Student: A tryptophan lies in the patch where this antibody Fv meets its target, an acyl carrier protein from Actinomycetes. What does a binder need around it?

The target sequence: MEKTAVLAQLKEYLETEVLRDTAIELTDETPLLEWGILTSLMTAQLVGHIRESYGLYVPAEKVVGAHFRNLDSITDLVLELDGDPHARI

The starting design: VH: EVHLLESGGNLVQPGGSLRLSCAASGFIVKFFDMSWVRQAPGKGLEWVSGVQANSDYTDYADAVKGRFTITRDNSKNTLYLQMNSLRAEDTAIYYCAKEVQSDIFYNGASWGQGTLVTVSS VL: DIQMTQSPSSLSASVGDRVTITCQASQDISDELAWYQQKPGKAPELRIYDGTSLDTGVPSRFSGSGSGTDFTFTISSLQPEDIATYYCQQYYTGRVTFGPGTKVDIK

Predicted structure:
């Protein structure tokens, strides 16, 4: 699983599903929390998307600002889970 | 960094119209409850209108209902207030405000510097 | 609409004094109350949200308490930069309302 590919896929997901009627183009460091992109609903949808797209379980204790603050941090979380056999669904 | 910039305040005659704009940066207006709040000279804060996060639901103070319309343009990240049938008592500084959000992740409130509307003959 | 009242309307205190402002709602608003500080010529700034929680970066001398209908805002040790008018705001309904404000000055 390649970092640049995962980042591009998550970027496309958020831009298509969350930002569709805005002019916003995300960078890997766009502050998702400060901008309001990740509410409870959107975060749950993103976690579900990670499960469906990569077969990865995101533990509740990982749903924190340090992991979800931008695309770079979310991508790093996905790669961390990919390397963990217990995260596979 | 959150920034809100109001514009469009002007001197108008009673019965006239104005459109206020609030250009936002550092956050996406779609995802927050947004408000217009006014303050007449020497007076307190008075909520005027709001639009709900992730929704087209809007509401208005009784004093402005039927005369003012709040809109949000997500493609421009901008909030508007169309003010019609203006009266002398509408004279105030008009602030655009991003309301506090304490969902899964906390995000505090922020206000612009305001734009002055004067309704006078 | 939910009526908000504040007491006192104004006060004057010395640097270092404890300052207390109260706010009452005309109905139960749970904890959905904010406190704003407005310095002369400036826009209001959030200090307390959800009745008791400090906004990011707000000094610990500020605190809020209460729930339901009765709310209190406290400055434990008044500083010169705290000169302002303070407003409570309910956001329990989508028809937000503000208290009339409390002007705080230093003697």
């Amino acid at each position: 699983m390649e970092k640049t590919a995962v980042l591009a896929q998550l970027k496309e997901y958020l831009e298509t599903e969350v930002l569709r009627d805005t002019a916003i183009e995300l960078t890997d460091e766009t502050p998702l929390l400060e901008w309001g992109i990740l509410t409870s609903l959107m975060t749950a949808q993103l976690v579900g998307h990670i499960r469906e797209s990569y077969g990865l379980y995101v533990p509740a204790e990982k749903v924190v600002g340090a992991h979800f603050r931008n695309l770079d941090s979310i991508t790093d979380l996905v790669l961390e889970l990919d390397g963990d056999p217990h995260a596979r669904i | 960094e959150v920034h809100l910039l109001e514009s469009g305040g002007n001197l108008v005659q009673p019965g006239g119209s104005l459109r206020l704009s609030c250009a936002a940066s550092g956050f996406i207006v779609k995802f927050f409850d947004m408000s217009w709040v006014r303050q007449a000279p020497g007076k307190g804060l008075e909520w005027v209108s709001g639009v709900q996060a992730n929704s087209d639901y809007t509401d208005y103070a009784d004093a402005v209902k039927g005369r003012f319309t709040i809109t949000r343009d997500n493609s421009k990240n901008t909030l508007y207030l169309q003010m019609n049938s203006l009266r002398a008592e509408d004279t105030a500084i008009y602030y655009c405000a991003k309301e506090v959000q304490s969902d899964i992740f906390y995000n505090g409130a922020s206000w612009g510097q305001g734009t002055l509307v004067t309704v006078s003959s | 609409d939910i009526q908000m009242t504040q007491s006192p309307s104004s006060l004057s205190a010395s640097v270092g004094d404890r300052v207390t402002i109260t706010c009452q709602a005309s109905q139960d608003i749970s904890d959905e109350l904010a406190w704003y500080q407005q310095k002369p010529g400036k826009a209001p700034e959030l200090r307390i949200y959800d009745g008791t929680s400090l906004d990011t970066g707000v000094p610990s001398r500020f605190s809020g308490s209460g729930s339901g209908t009765d709310f209190t805002f406290t400055i434990s040790s008044l500083q010169p930069e705290d000169i302002a008018t303070y407003y409570c705001q309910q956001y329990y309904t989508g028809r937000v309302t503000f208290g009339p404000g409390t002007k705080v000055d230093i003697k």

Tutor: Every structure and binding effect here comes from computation, not measurement. That tryptophan is target W35, and it meets the first heavy-chain binding loop, CDR-H1. HC and LC mark the binder's heavy and light chains, each numbered sequentially; residues without a chain label are the target's.

Student: The first trial combines HC K30→N, HC D103→T and HC F105→V. The lysine forms a salt bridge with D21. In CDR-H3, the aspartate hydrogen-bonds to S40, and the phenylalanine nestles among L33, L38, V64, G65 and F68. Tell me what this does to affinity.

Tutor: It lowers predicted affinity sharply. No reliable pose emerges, and no single change can be blamed. The start remains the running best.

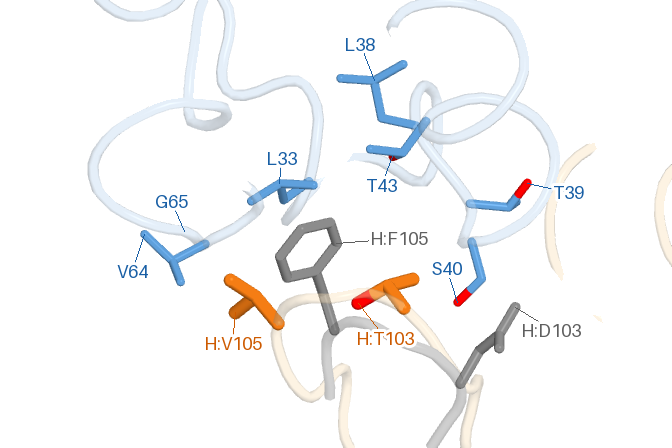
HC F105→V and HC D103→T near target L33, L38 and S40, with old side chains gray, new ones orange and target residues blue. Only one of the repeated predictions is pictured each time, with dashes for its possible hydrogen bonds; some don't hold up in repeat predictions, and the text doesn't count them.

Student: Next come HC I104→D, HC A109→G and LC S53→N. Only the isoleucine has steady contacts, with T39 and S40. True or false: these weaken binding.

Tutor: True, it is predicted to weaken. The new aspartate keeps only S40, and HC F105 loses L38 and V64. A second negative charge beside HC D103 may unsettle the loop.

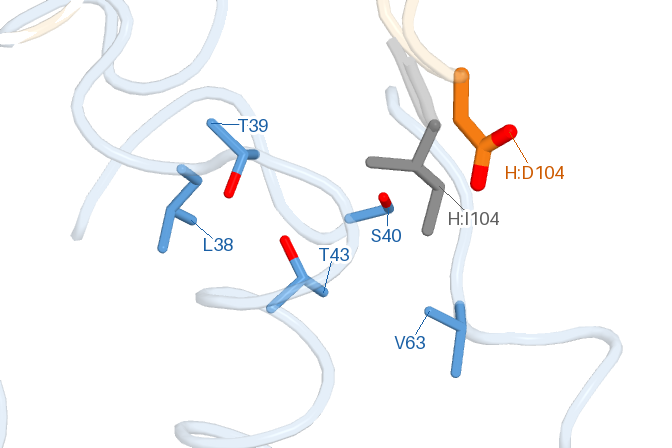
HC I104→D near target T39, S40 and T43.

Student: Take HC I28→V, HC F105→W and LC T52→S. The isoleucine touches I24, W35 and I37, the phenylalanine occupies the pocket between L33 and F68, and the threonine has no steady contact. Is this tighter or looser than the running best?

Tutor: Tighter, by prediction, and all three changes carry forward. HC W105 keeps the pocket contacts, adds T39 and V63, and hydrogen-bonds to T43. HC V28 loses I37 but retains its backbone bond to W35. The larger ring with its NH donor is the likeliest cause, though it is not tested alone.

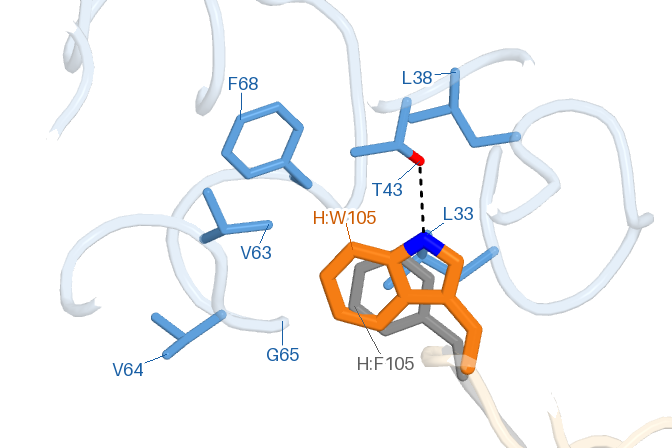
HC F105→W among target L33, L38, T43, V63 and F68.

Student: Now HC V28→L, HC I104→H and HC W105→L. The valine meets I24 and W35, the isoleucine S40 and T43, and the tryptophan the pocket. Does this variant bind less or more avidly?

Tutor: Far less avidly in the model, with no dependable pose. Leucine may underfill the pocket, but the other changes could contribute.

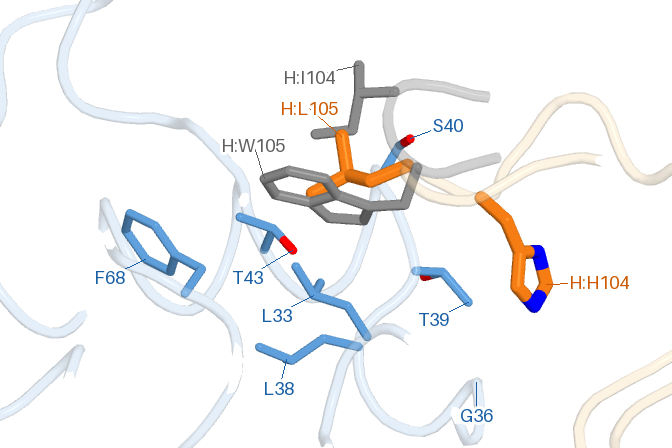
HC W105→L and HC I104→H near target L33, S40, T43 and F68.

Student: Tell me what HC W105→T alone does to affinity, replacing the ring that spans the pocket and bonds to T43.

Tutor: It lowers computed affinity greatly. Threonine reaches only L33, and contacts gained elsewhere do not compensate. This isolates the position and suggests that the pocket needs bulk.

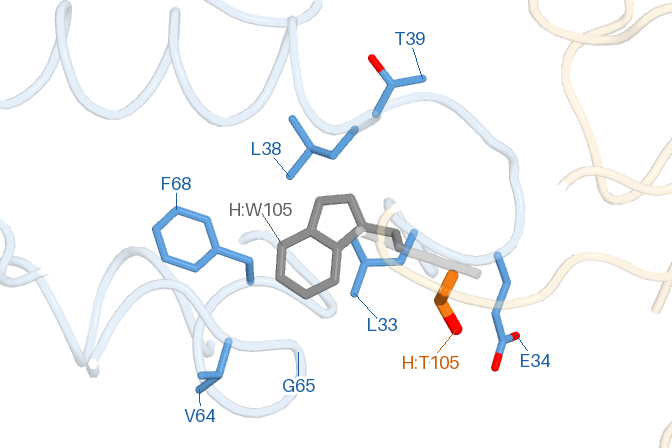
HC W105→T near target L33, L38, V64 and F68.

Student: HC D103 rests against S40 and hydrogen-bonds to its backbone. True or false: HC D103→N makes a weaker binder.

Tutor: True, the prediction is weaker. Asparagine loses the bond and only brushes T39 and S40. Since the shapes are similar, the charged carboxylate is probably the better partner for that backbone NH.

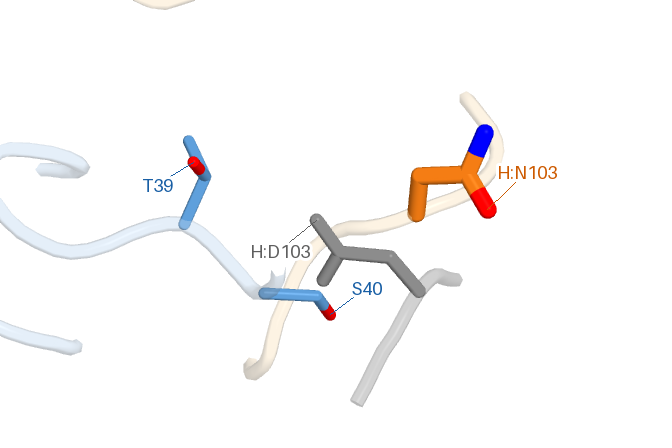
HC D103→N beside target T39 and S40.

Student: Consider HC F31→H, HC N54→H and HC I104→V. The phenylalanine touches V18, L19, G36 and I37, the asparagine nothing steadily, and the isoleucine S40 and T43. Tighter or looser?

Tutor: Looser, as modelled. HC H31 bonds to the backbones of V18, G36 and I37, and both histidines reach M42. However, HC V104 scarcely meets S40, and HC D103 loses its bond there. Those losses may outweigh the gains.

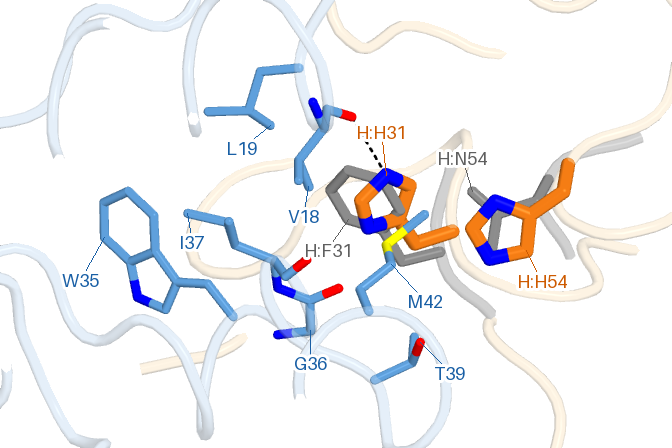
HC F31→H and HC N54→H near target V18, G36, I37 and M42.

Student: What about HC G26→W, HC F32→L and HC N107→I? The glycine grazes E34 and W35, the phenylalanine lies against W35 and G36, and the asparagine bonds to the L33 backbone. Less or more avid?

Tutor: Much less avid, by prediction. HC W26 touches W35, but HC L32 and HC I107 make only glancing contact, and HC V28 loses its backbone bond to W35. Added bulk apparently cannot replace that close fit.

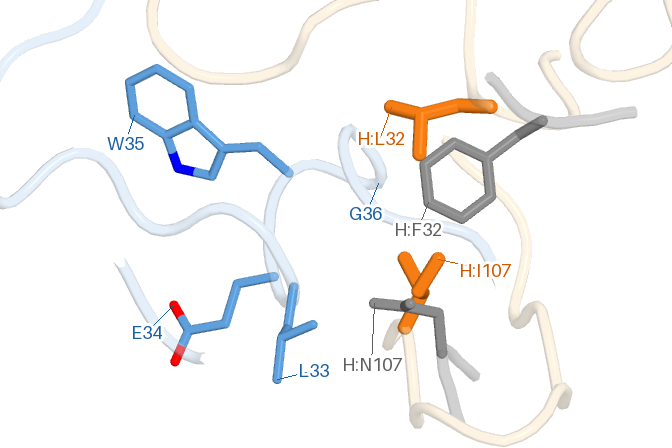
HC F32→L and HC N107→I near target L33, E34, W35 and G36.

Student: HC V28→I, HC F32→L and HC W105→V alter the contacts with I24 and W35, with W35 and G36, and with the pocket, respectively. Tell me what happens to affinity.

Tutor: Predicted affinity falls steeply, and the pose is uncertain. Valine resembles threonine in size, so an underfilled pocket is plausible.

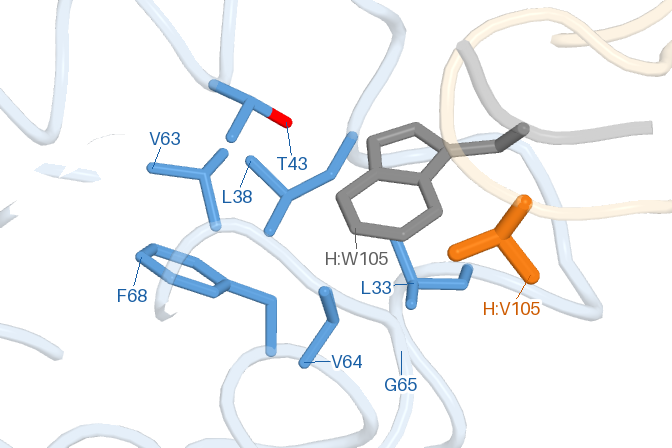
HC W105→V near target L33, L38, T43 and F68.

Student: HC F31 covers V18, L19, G36 and I37. True or false: HC F31→Q weakens binding.

Tutor: False, it is predicted to strengthen, and this becomes the running best. Glutamine still touches V18 and G36 and bonds to the G36 and I37 backbones, while HC V28 gains L19 and I37. Exposed backbone seems to suit a polar partner. Histidine makes similar bonds, but its companion changes obscure its effect.

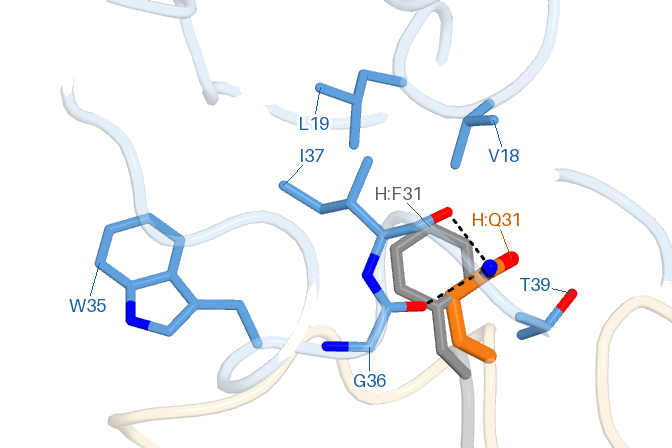
HC F31→Q near target V18, G36 and I37.

Student: Next are HC F32→Q, HC I104→L and HC W105→V, whose present residues meet G36, S40 and the pocket, respectively. Tighter or looser than the running best?

Tutor: Far looser in the prediction, with no trustworthy pose to inspect. Losing two aromatic rings probably removes too much packing.

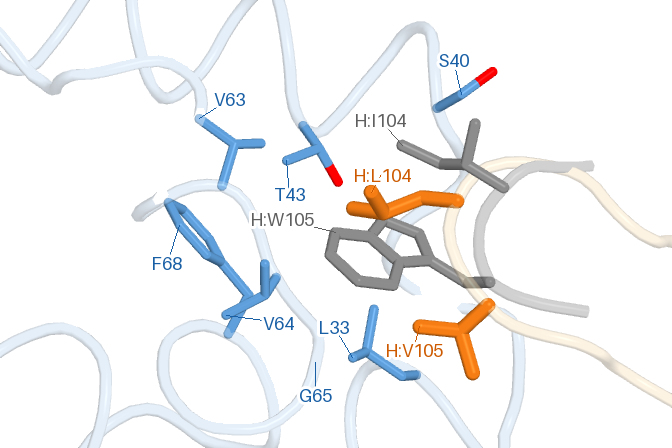
HC W105→V and HC I104→L near target L33, S40, T43 and F68.

Student: Take HC G26→F, HC F27→G and HC D103→V. The glycine skims E34 and W35, the phenylalanine touches W35, and the aspartate touches T39 and bonds to S40. Does it bind less or more avidly?

Tutor: Far less avidly, as computed, and without a settled pose. Glycine offers no ring and valine's side chain no hydrogen bond, so either could matter.

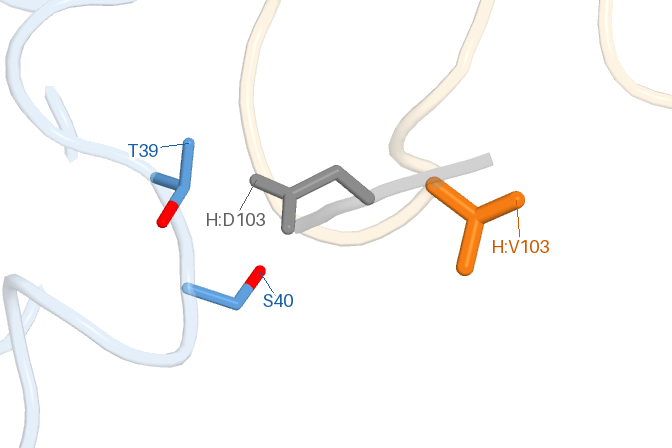
HC D103→V beside target T39 and S40.

Student: HC F32 currently rests on G36. Tell me what HC F32→N does to affinity.

Tutor: It lowers expected affinity greatly. Asparagine hardly reaches W35 or G36, and HC Q31 loses its bond to G36. The ring probably lies flat over the glycine and supports the neighboring loop residues.

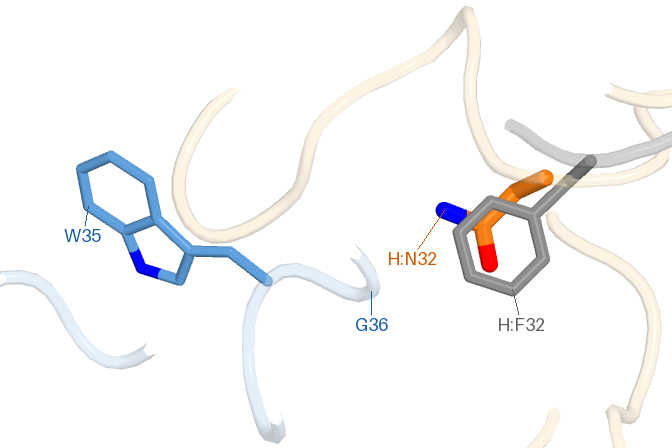
HC F32→N beside target W35 and G36.

Student: HC G26→L, HC F32→W and HC D103→S replace the glycine near W35, the ring on G36 and the aspartate bonded to S40. True or false: binding weakens.

Tutor: True, and the predicted loss is large. HC L26 gains packing and a backbone bond with W35, and HC W32 keeps G36. But HC S103 only grazes S40, while HC K30 and HC N74 lose their bonds to D21. Those polar anchors likely matter more.

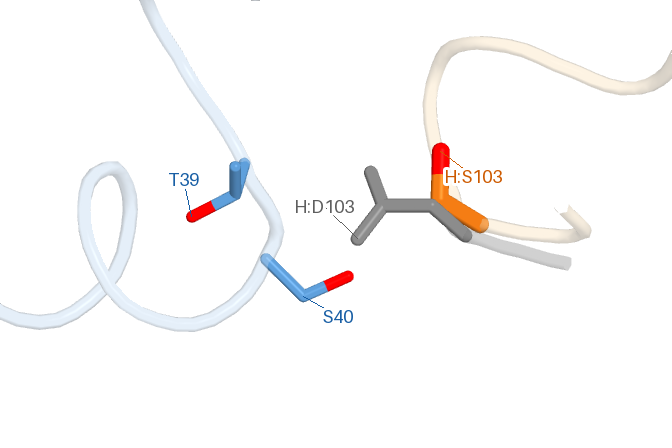
HC D103→S beside target T39 and S40.

Student: Now HC N54→G and HC Y57→N in CDR-H2, with LC E32→Y in CDR-L1. None of the old residues steadily touches the target. Tighter or looser?

Tutor: Tighter, by prediction, so all three join the running best. The new residues make no steady contact either. Elsewhere, HC F32 regains W35 and HC N107 bonds to the L33 backbone, while HC D103 loses a bond to S40. The contacts do not clearly explain the gain.

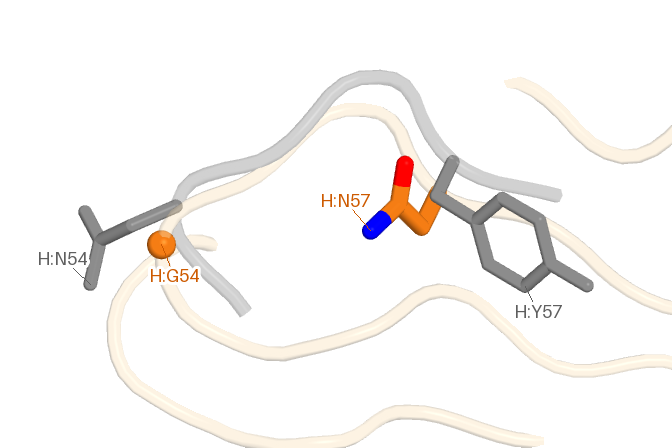
HC N54→G and HC Y57→N, with no target residue close enough to draw.

Student: Consider HC F27→Q, HC F32→W and HC W105→D. Both phenylalanines touch W35, the second also G36, and the tryptophan fills the pocket. Less or more avid?

Tutor: Far less avid in the model, which finds no reliable pose. Burying a charge in that largely nonpolar pocket is probably costly.

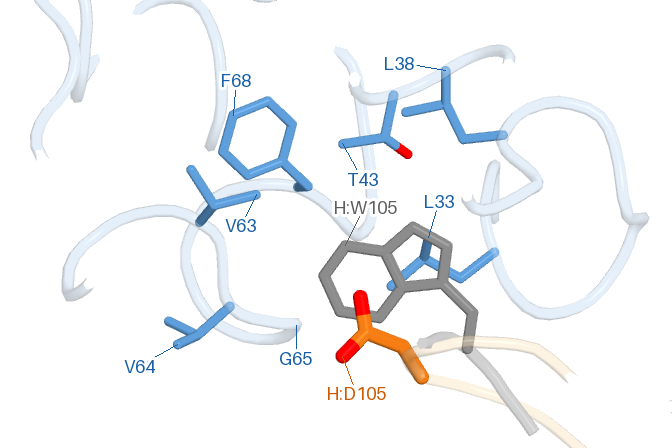
HC W105→D among target L33, L38, V63 and F68.

Student: HC F27→L and HC F32→Y replace those same rings on W35. With them, HC K30→R replaces the lysine bonded to D21 and the V18 backbone. Tell me what this does to affinity.

Tutor: It lowers predicted affinity sharply. Arginine keeps the salt bridge but loses V18. Tyrosine bonds to the G36 backbone but leaves W35, which leucine merely brushes and HC V28 no longer packs against. Uncovering W35 may be the main cost.

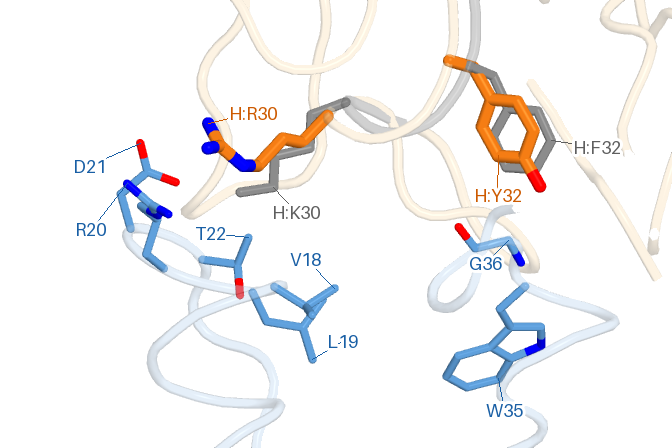
HC K30→R and HC F32→Y near target V18, D21, W35 and G36.

Student: Take HC G26→M, HC V28→W and HC D103→Q. The glycine skims E34 and W35, the valine touches L19, I24, W35 and I37, and the aspartate bonds to the S40 backbone. True or false: binding weakens.

Tutor: True, it is predicted to be much weaker. Methionine engages W35 and tryptophan reaches T22, but HC K30 loses V18 and D21. Glutamine bonds to S40, though not its backbone. The bulky tryptophan may displace CDR-H1.

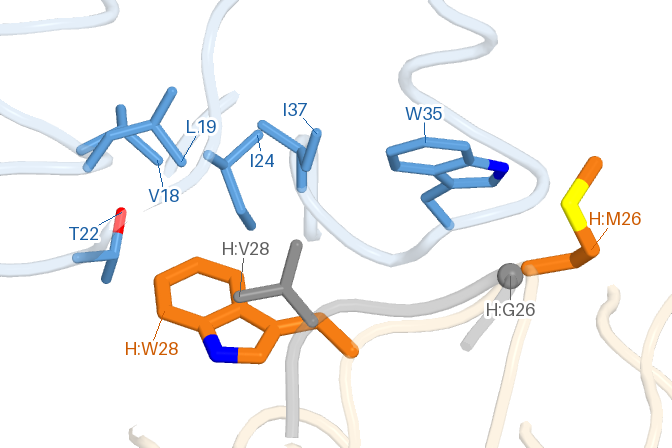
HC V28→W and HC G26→M near target L19, T22, I24 and W35.

Student: Which design comes out best overall?

Tutor: The one carrying HC I28→V, HC F31→Q, HC N54→G, HC Y57→N, HC F105→W, LC E32→Y and LC T52→S. It is predicted to bind far better than the start, with a confidently modelled interface.

Its sequence: VH: EVHLLESGGNLVQPGGSLRLSCAASGFVVKQFDMSWVRQAPGKGLEWVSGVQAGSDNTDYADAVKGRFTITRDNSKNTLYLQMNSLRAEDTAIYYCAKEVQSDIWYNGASWGQGTLVTVSS VL: DIQMTQSPSSLSASVGDRVTITCQASQDISDYLAWYQQKPGKAPELRIYDGSSLDTGVPSRFSGSGSGTDFTFTISSLQPEDIATYYCQQYYTGRVTFGPGTKVDIK

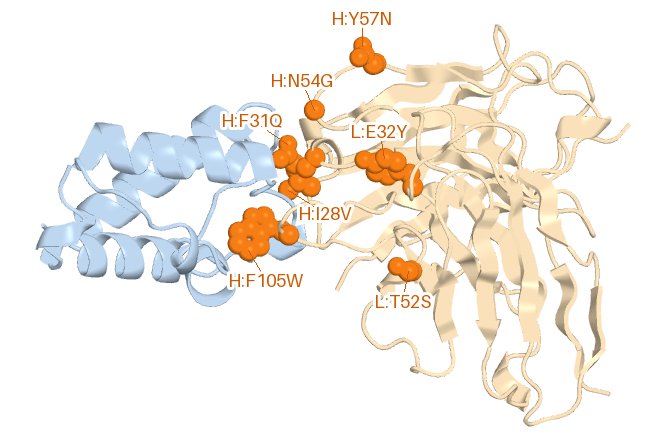
The whole final complex, with the target pale blue, the binder pale orange and side chains that differ from the start as orange spheres.

Student: What does this target want from a binder?

Tutor: The predictions favor a large aromatic in the pocket at HC W105, a carboxylate facing the S40 backbone at HC D103, a phenyl ring over G36 at HC F32, and an amide that bonds to backbone at HC Q31. Single changes support each of these.

Less certainly, since the evidence comes from combined changes, they favor HC F27 and a compact HC V28 around W35, HC K30 paired with D21, a nonpolar HC I104 beside S40, and HC N107 bonded to the L33 and E34 backbones. They argue against shrinking HC W105, neutralizing HC D103, putting a small polar residue in place of HC F32, or adding bulk to CDR-H1 at the expense of existing polar bonds.